# Mutating a minibinder against a GCN5-related N-acetyltransferase

The target was a GCN5-related N-acetyltransferase from Pseudanabaena sp. PCC 7367.

Target sequence: MAGKFMTSGELQVTAIATLNEAQMQDLQEIYKTTWWAKERQLPDINLMLQQCDIVVGLCELETNKLVGFTRVLTDYIYRAFIFDVIVAAEMRGKGLGTRLLREVLDHPRLQKVELFQLACLPDMVPFYAKVGFQISTAGMTGMFLKRNTSSNSLKNY

Starting binder sequence: SEEEEQAMMMFMQMMSLLKESFNDVFSDPEGEDAEEKKQSFLKLYEKIMREFQQNKSYAPFMKLLF

In silico complex, binder last:
């Protein structure tokens, strides 16, 4: 385990589906770097997490500190709305945002979902586009990734 | 302010996505799975509206819908 992930320059994080109390505090610290959630308090974070359908956290292997987070509201069949794709400021630029989205798109419980949707500021469009999201043409609002019913859908971005 | 403009933009994006999804789900009222699609989507719609009402960045814009 540890030996394979000790090579120079390799980021060692693990994905988790639920946050403990220390990790909720870590999430609160990450939220302080956002414009939409900077004042969010722990009781509200706890309620929010209880109401989410899917949570993905990324934790540093050695410390279990939360360094990335996203959450999904979904019907598990047709639509999934992705919220709060965030990475700790000191860990940005290391591919963790992409890792969060891959964890969502590859999530076992979301494999029937036909359309993933999110909102983002214009300067984030290139990031989501690299993962395969497209700007909605019906109003130039929001971004989506449509899952095809064939095995080739993700290859035809 | 810049933050208020950004929040409005994000809110409007989400509302547009919801409207498009609503229209898509309800466009085939006679489809084989039409009722299951409607019920599944309405539960999701409720969850997203609750998200907007509980999010301080979006709550001020909720009056634009009611």
């Amino acid at each position: 385990m540890a030996g394979k992930f000790m090579t120079s320059g390799e980021l060692q994080v693990t994905a988790i589906a639920t946050l403990n109390e220390a990790q909720m505090q870590d999430l609160q610290e990450i939220y302080k770097t956002t414009w939409w959630a900077k004042e969010r308090q722990l009781p509200d974070i706890n309620l929010m997490l209880q109401q989410c359908d899917i949570v993905v956290g990324l934790c540093e292997l050695e410390t279990n500190k939360l360094v990335g987070f996203t959450r999904v509201l979904t019907d598990y069949i047709y639509r999934a709305f992705i919220f709060d794709v965030i990475v700790a400021a000191e860990m940005r630029g290391k591919g963790l945002g992409t890792r969060l989205l891959r964890e969502v798109l590859d999530h076992p419980r979301l494999q029937k979902v036909e359309l993933f949707q999110l909102a983002c500021l214009p300067d984030m469009v290139p990031f989501y586009a690299k993962v395969g999201f497209q700007i909605s043409t019906a109003g130039m609002t929001g971004m989506f990734l449509k899952r095809n019913t064939s095995s080739n859908s993700l290859k035809n971005y | 302010s810049e933050e208020e403009e950004q929040a409005m933009m994000m809110f409007m994006q989400m509302m547009s996505l919801l409207k498009e999804s609503f229209n898509d789900v309800f466009s085939d009222p006679e489809g084989e799975d039409a009722e299951e699609k409607k019920q599944s989507f309405l539960k999701l719609y409720e969850k997203i509206m609750r998200e907007f009402q509980q999010n301080k960045s979006y709550a001020p814009f909720m009056k634009l819908l009611f």

All structures and effects described here were computed, and no binding was measured.

## Candidate 1

M9F, in the binder's first helix, left predicted affinity essentially unchanged. Methionine had rested on target P122, and phenylalanine also reached L121, to no evident benefit. The starting design remained the parent.

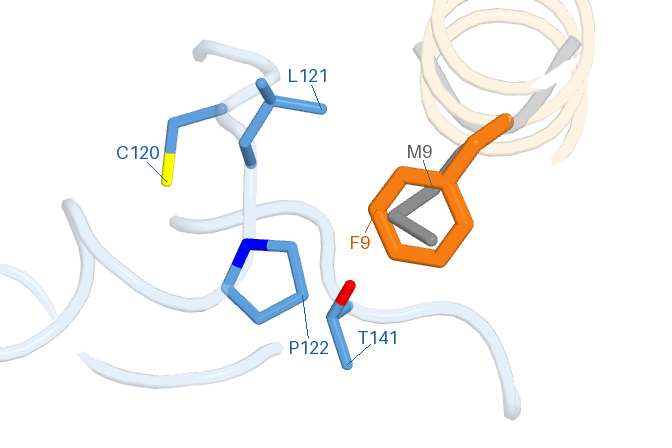
M9F beside target L121 and P122, with the old side chain gray, the new one orange and target residues blue. Only one of the repeated predictions is pictured each time, with dashes for its possible hydrogen bonds; a bond that most other predictions lack is treated as absent in the text.

## Candidate 2

Combining L18M, D24F and K47E caused a large decrease in predicted affinity, and no reliable complex emerged. Binder D24 had formed a salt bridge with target R79, and binder K47 with target D53. Removing one charge and reversing the other plausibly disrupted both, although L18M also altered a contact with target F81.

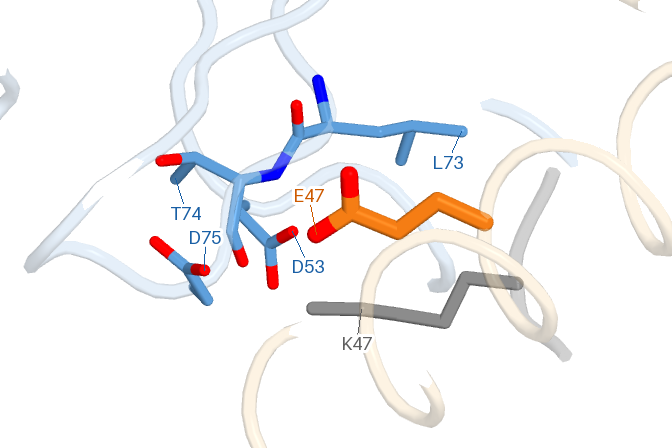
K47E overlaid on the parent's pose, near target D53 and T74.

## Candidate 3

Predicted affinity decreased sharply with I48E, Q54G and S57L, leaving the binding mode uncertain. Binder I48 had lain against target L73 and F81, a poor environment for a carboxylate. Glycine may also have weakened the second helix, and leucine replaced a serine hydrogen-bonded to the backbone of target W36.

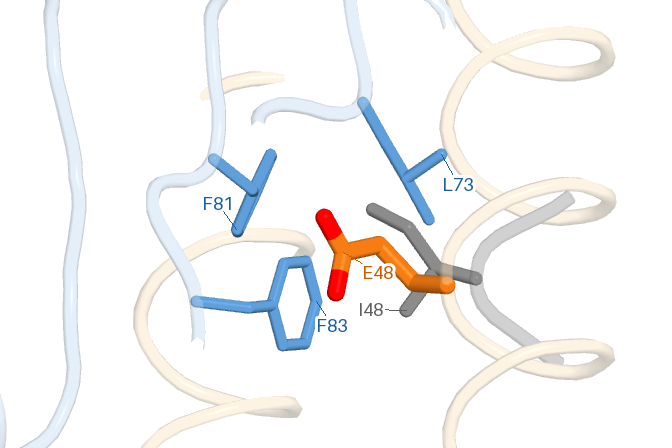
I48E overlaid on the parent's pose, near target L73, F81 and F83.

## Candidate 4

E3N, M9A and K47L together greatly decreased predicted affinity. The model could not place the binder with confidence. Neutral side chains could not maintain the salt bridges from binder E3 to target K38 and binder K47 to target D53, and alanine offered target P122 less surface.

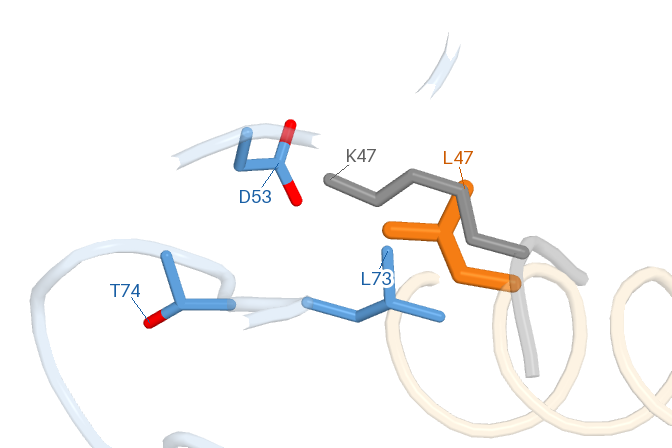
K47L near target D53, L73 and T74.

## Candidate 5

With Q13Y, L17F and L44M, predicted affinity decreased steeply. Binder Y13 lacked glutamine's hydrogen bond to the backbone of target C120, F17 lost target L118 and G142, and M44 lost target R79 and F81. The paired aromatics may have been too bulky, since nearby binder M10 also lost contacts.

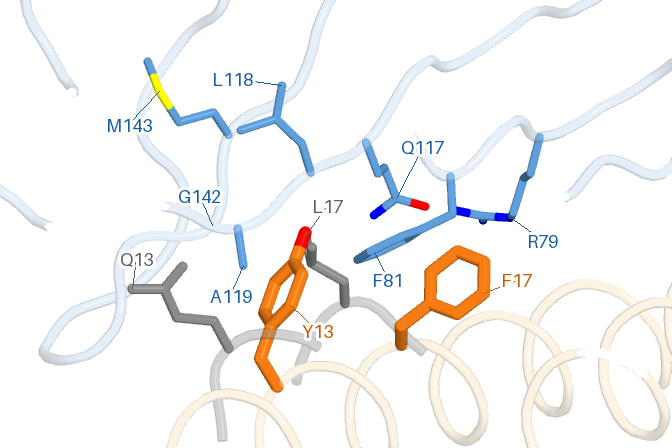
Q13Y and L17F among target R79, F81, Q117, A119 and G142.

## Candidate 6

S21W, in the first helix, increased predicted affinity. Serine had hydrogen-bonded to target R79 and Q117, whereas tryptophan lay against Y78, R79 and F81. Binder E36 and S40 also engaged target Y78. The broad indole, suited to aromatic and arginine neighbors, apparently outweighed the lost hydrogen bonds. This candidate became the parent.

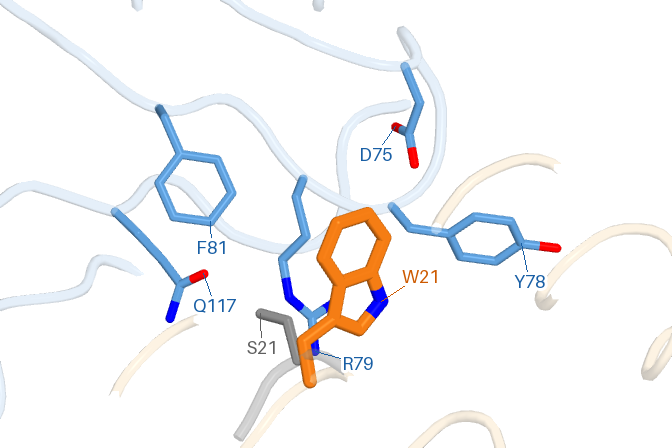
S21W near target Y78, R79, F81 and Q117.

## Candidate 7

K37V, in the second helix, decreased predicted affinity. Valine still touched target Y78, so the local contacts did not explain the result. Elsewhere, binder W21 left target F81 and binder D24 lost its salt bridge to target R79, suggesting that the short, branched residue shifted the fit.

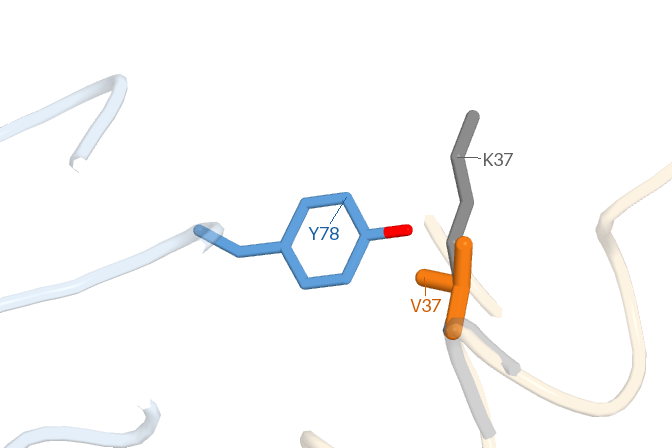
K37V beside target Y78.

## Candidate 8

A large decrease in predicted affinity followed L17Q, D33Q and L44H, with no dependable pose. Both leucines had contacted target F81, and binder L44 also covered target L73. Polar replacements at these nonpolar contacts were a likelier cause than the change at binder D33, which only grazed target Y78.

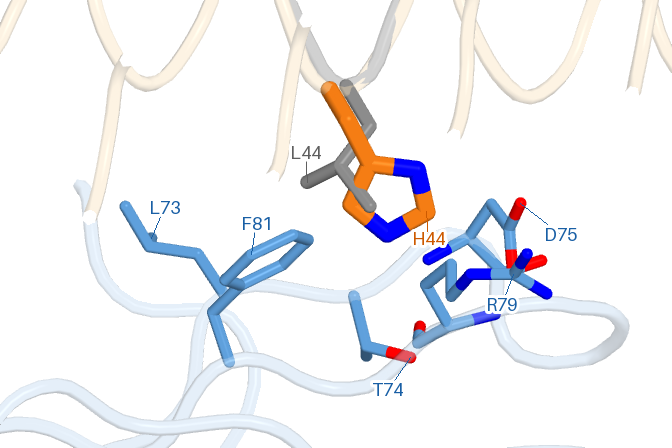
L44H overlaid on the parent's pose, near target L73, T74, D75, R79 and F81.

## Candidate 9

L17D, L44F and Q54R also decreased predicted affinity substantially. Binder D17 put a charge against target F81, F44 lost target D75 and R79, and binder Q13 lost its hydrogen bond to target C120. A new hydrogen bond from binder R54 to target Q51 did not compensate.

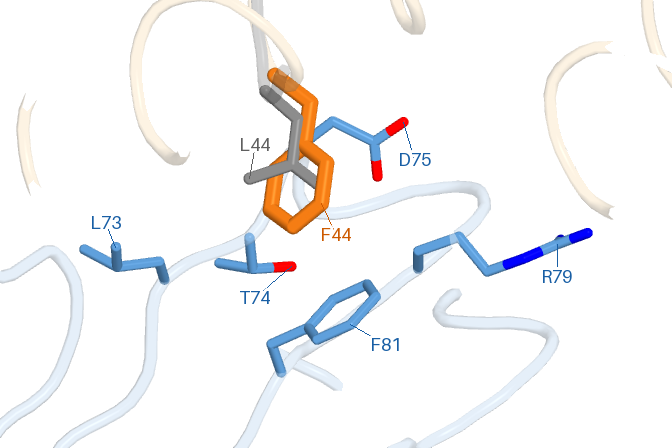
L44F among target L73, T74, D75, R79 and F81.

## Candidate 10

Predicted affinity decreased with I48V, R50K and Q54K. The smaller V48 still touched target F81, but binder K50 lost arginine's packing and backbone hydrogen bond with target Q51. Binder K54 bonded to that glutamine instead, while the binder's E36 lost its hydrogen bond to target Y78. No single cause could be isolated.

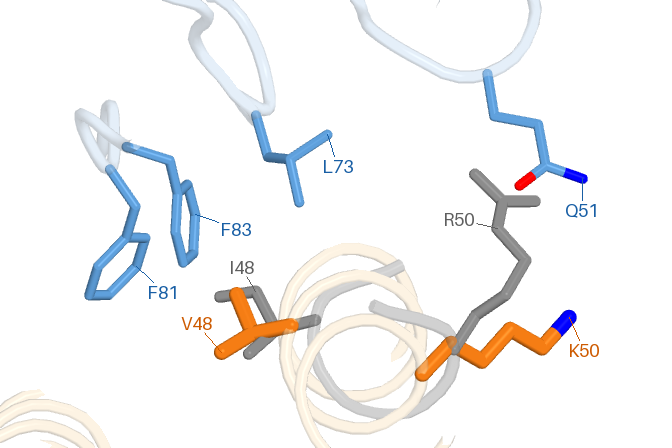
I48V and R50K near target Q51, L73 and F81.

## Candidate 11

Q13Y, L18W and Y58W produced a marked decrease in predicted affinity. Binder Y13 again lacked the hydrogen bond to target C120, this time lying toward target S136 and G139. Binder W18 merely retained target F81, and W58 stayed peripheral, so the extra bulk found no new partner there.

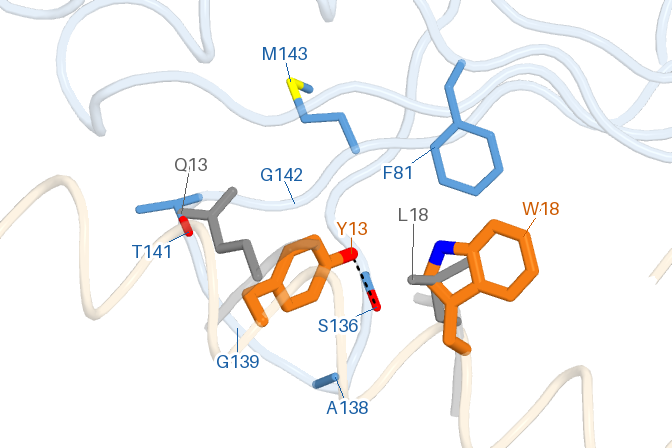
Q13Y and L18W near target F81, S136, G139 and G142.

## Candidate 12

Q6N, L17M and D24E together increased predicted affinity. Binder N6 kept target W35 and L121, and E24 kept the salt bridge to target R79. Binder M17 retained target F81 and Q117 and exchanged G142 for L118 and A119. Its flexible chain may have fitted this strand better, though it was not tested alone. All three mutations passed into the new parent.

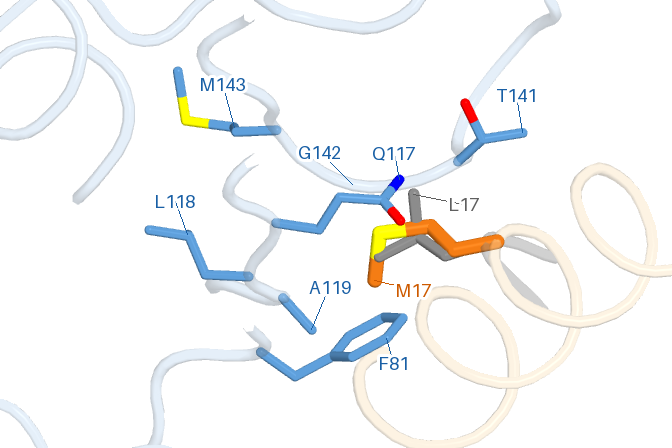
L17M among target F81, Q117, L118 and A119.

## Candidate 13

Predicted affinity held steady with F22A, K37R and S57M. Binder position 22 had no stable target contact either way, and R37 preserved packing on target Y78. Binder M57 traded a hydrogen bond to the backbone of target W36 for contact with W35, perhaps an even exchange. The parent was retained.

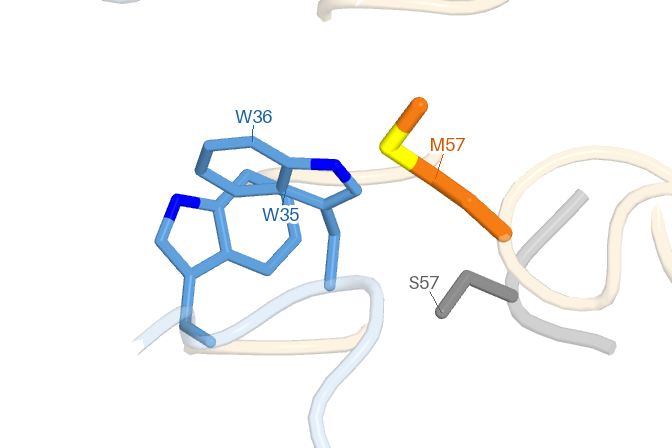
S57M beside target W35 and W36.

## Candidate 14

M10T, Q13L and M17L decreased predicted affinity. Binder T10 only brushed target W35, A119 and L121, where methionine had packed. Binder L13 could not hydrogen-bond to target C120, and L17 kept only target F81. Each mutation thinned the first helix's contacts and may have contributed.

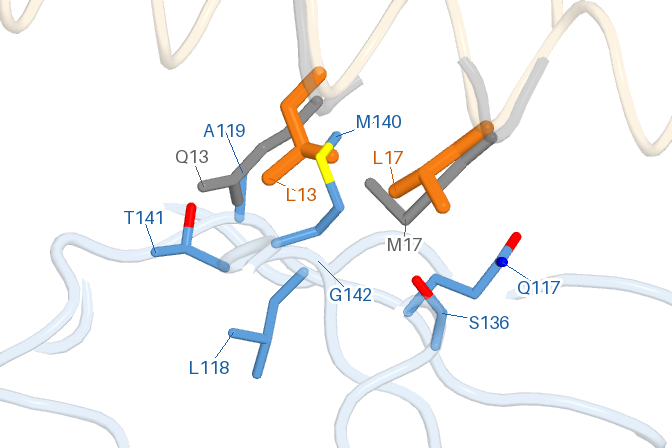
M17L and Q13L near target Q117, L118, A119 and M140.

## Candidate 15

M9E, K37R and Q54S made no appreciable difference to predicted affinity and were not adopted. Binder E9 touched target L121 in place of P122, R37 added a salt bridge to target E114, and S54 lost only glancing contacts. Position 9 thus appeared to tolerate both charge and aromatic bulk.

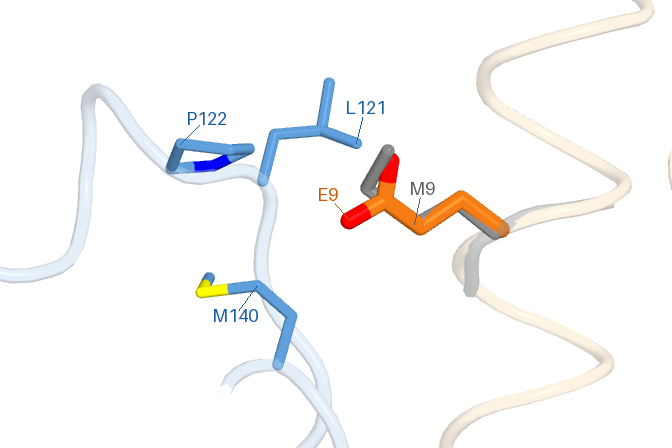
M9E near target L121 and P122.

## Candidate 16

M10L left predicted affinity about the same, and the parent stood. Leucine reproduced methionine's contacts with target W35, A119, C120 and L121, suggesting that either sizeable aliphatic side chain could fill this site.

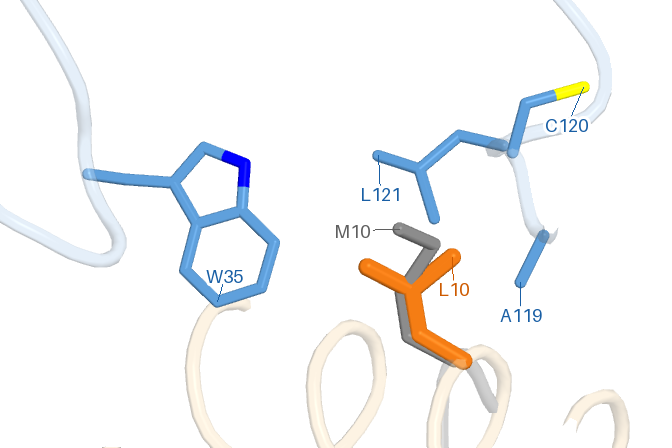
M10L among target W35, A119, C120 and L121.

## Candidate 17

E2K, E36R and S57M were collectively neutral for predicted affinity. Binder position 2 stayed clear of the target, R36 exchanged a hydrogen bond to target Y78 for added packing on I77, and M57 again covered target W35 and W36. Binder L18 and W21 lost target F81, possibly offsetting any gain. The parent was kept.

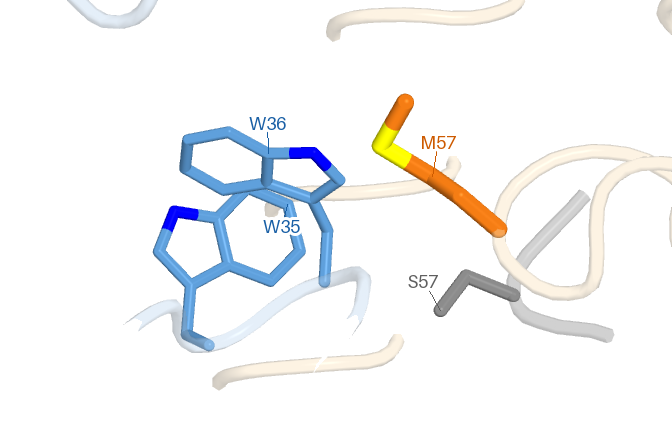
S57M against target W35 and W36.

## Candidate 18

No clear change in predicted affinity accompanied A7S, M14F and E36D. Binder F14 kept target F81 and F83 and reached A119, which binder M17 relinquished. Binder S7 drew away from target W35, while D36 still hydrogen-bonded to target Y78. This redistribution did not displace the parent.

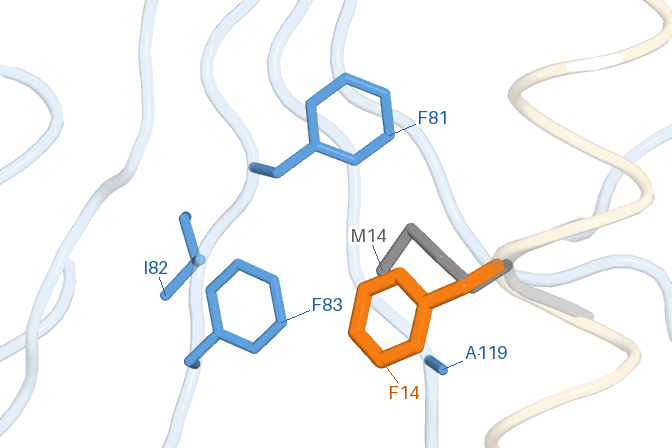
M14F near target F81, F83 and A119.

## Candidate 19

K37R alone left predicted affinity level with the parent's. Arginine kept target Y78 and formed a salt bridge with target E114, but binder W21 lost Y78. A long basic residue seemed adequate here, with no net advantage from the added ion pair.

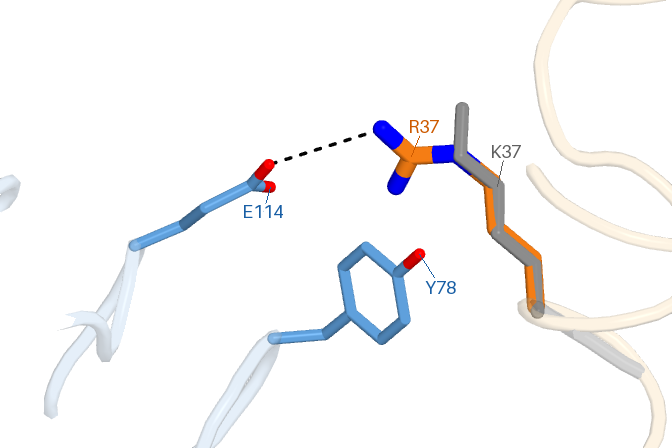
K37R near target Y78 and E114.

## The resulting design

Candidate 12 was the best overall, carrying Q6N, L17M, S21W and D24E. Its predicted affinity was much greater than the starting design's, and its interface was modelled with confidence.

Final binder sequence: SEEEENAMMMFMQMMSMLKEWFNEVFSDPEGEDAEEKKQSFLKLYEKIMREFQQNKSYAPFMKLLF

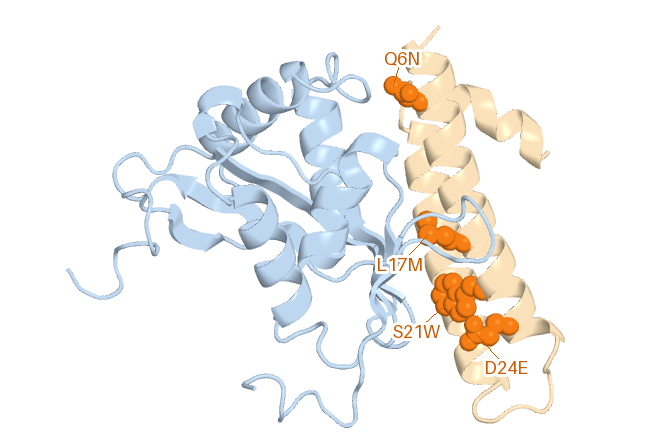
The final complex, with the target pale blue, the binder pale orange and side chains that differ from the start as orange spheres.

## What the predictions favored

The predictions favored nonpolar coverage of target F81 and its surroundings by binder M14, M17, L18, W21, L44 and I48, with methionine or leucine at position 10 against target W35 and L121. Tryptophan at 21 was the only improvement isolated to one mutation. Position 14 tolerated phenylalanine, and position 37 suited lysine or arginine rather than valine.

The preferred designs also kept binder Q13 bonded to the backbone of target C120, acids at binder positions 3, 24 and 51 opposite target K38, R79 and R71, and binder K47 opposite target D53. Binder positions 2, 9, 22, 36 and 57 appeared more permissive.

The predictions disfavored polar or charged residues at binder positions 17, 44 and 48, threonine at 10, replacement of Q13 or L44, and loss of the salt bridges at 3, 24 and 47. These cautions came from combined mutations, so each individual cost remained an inference.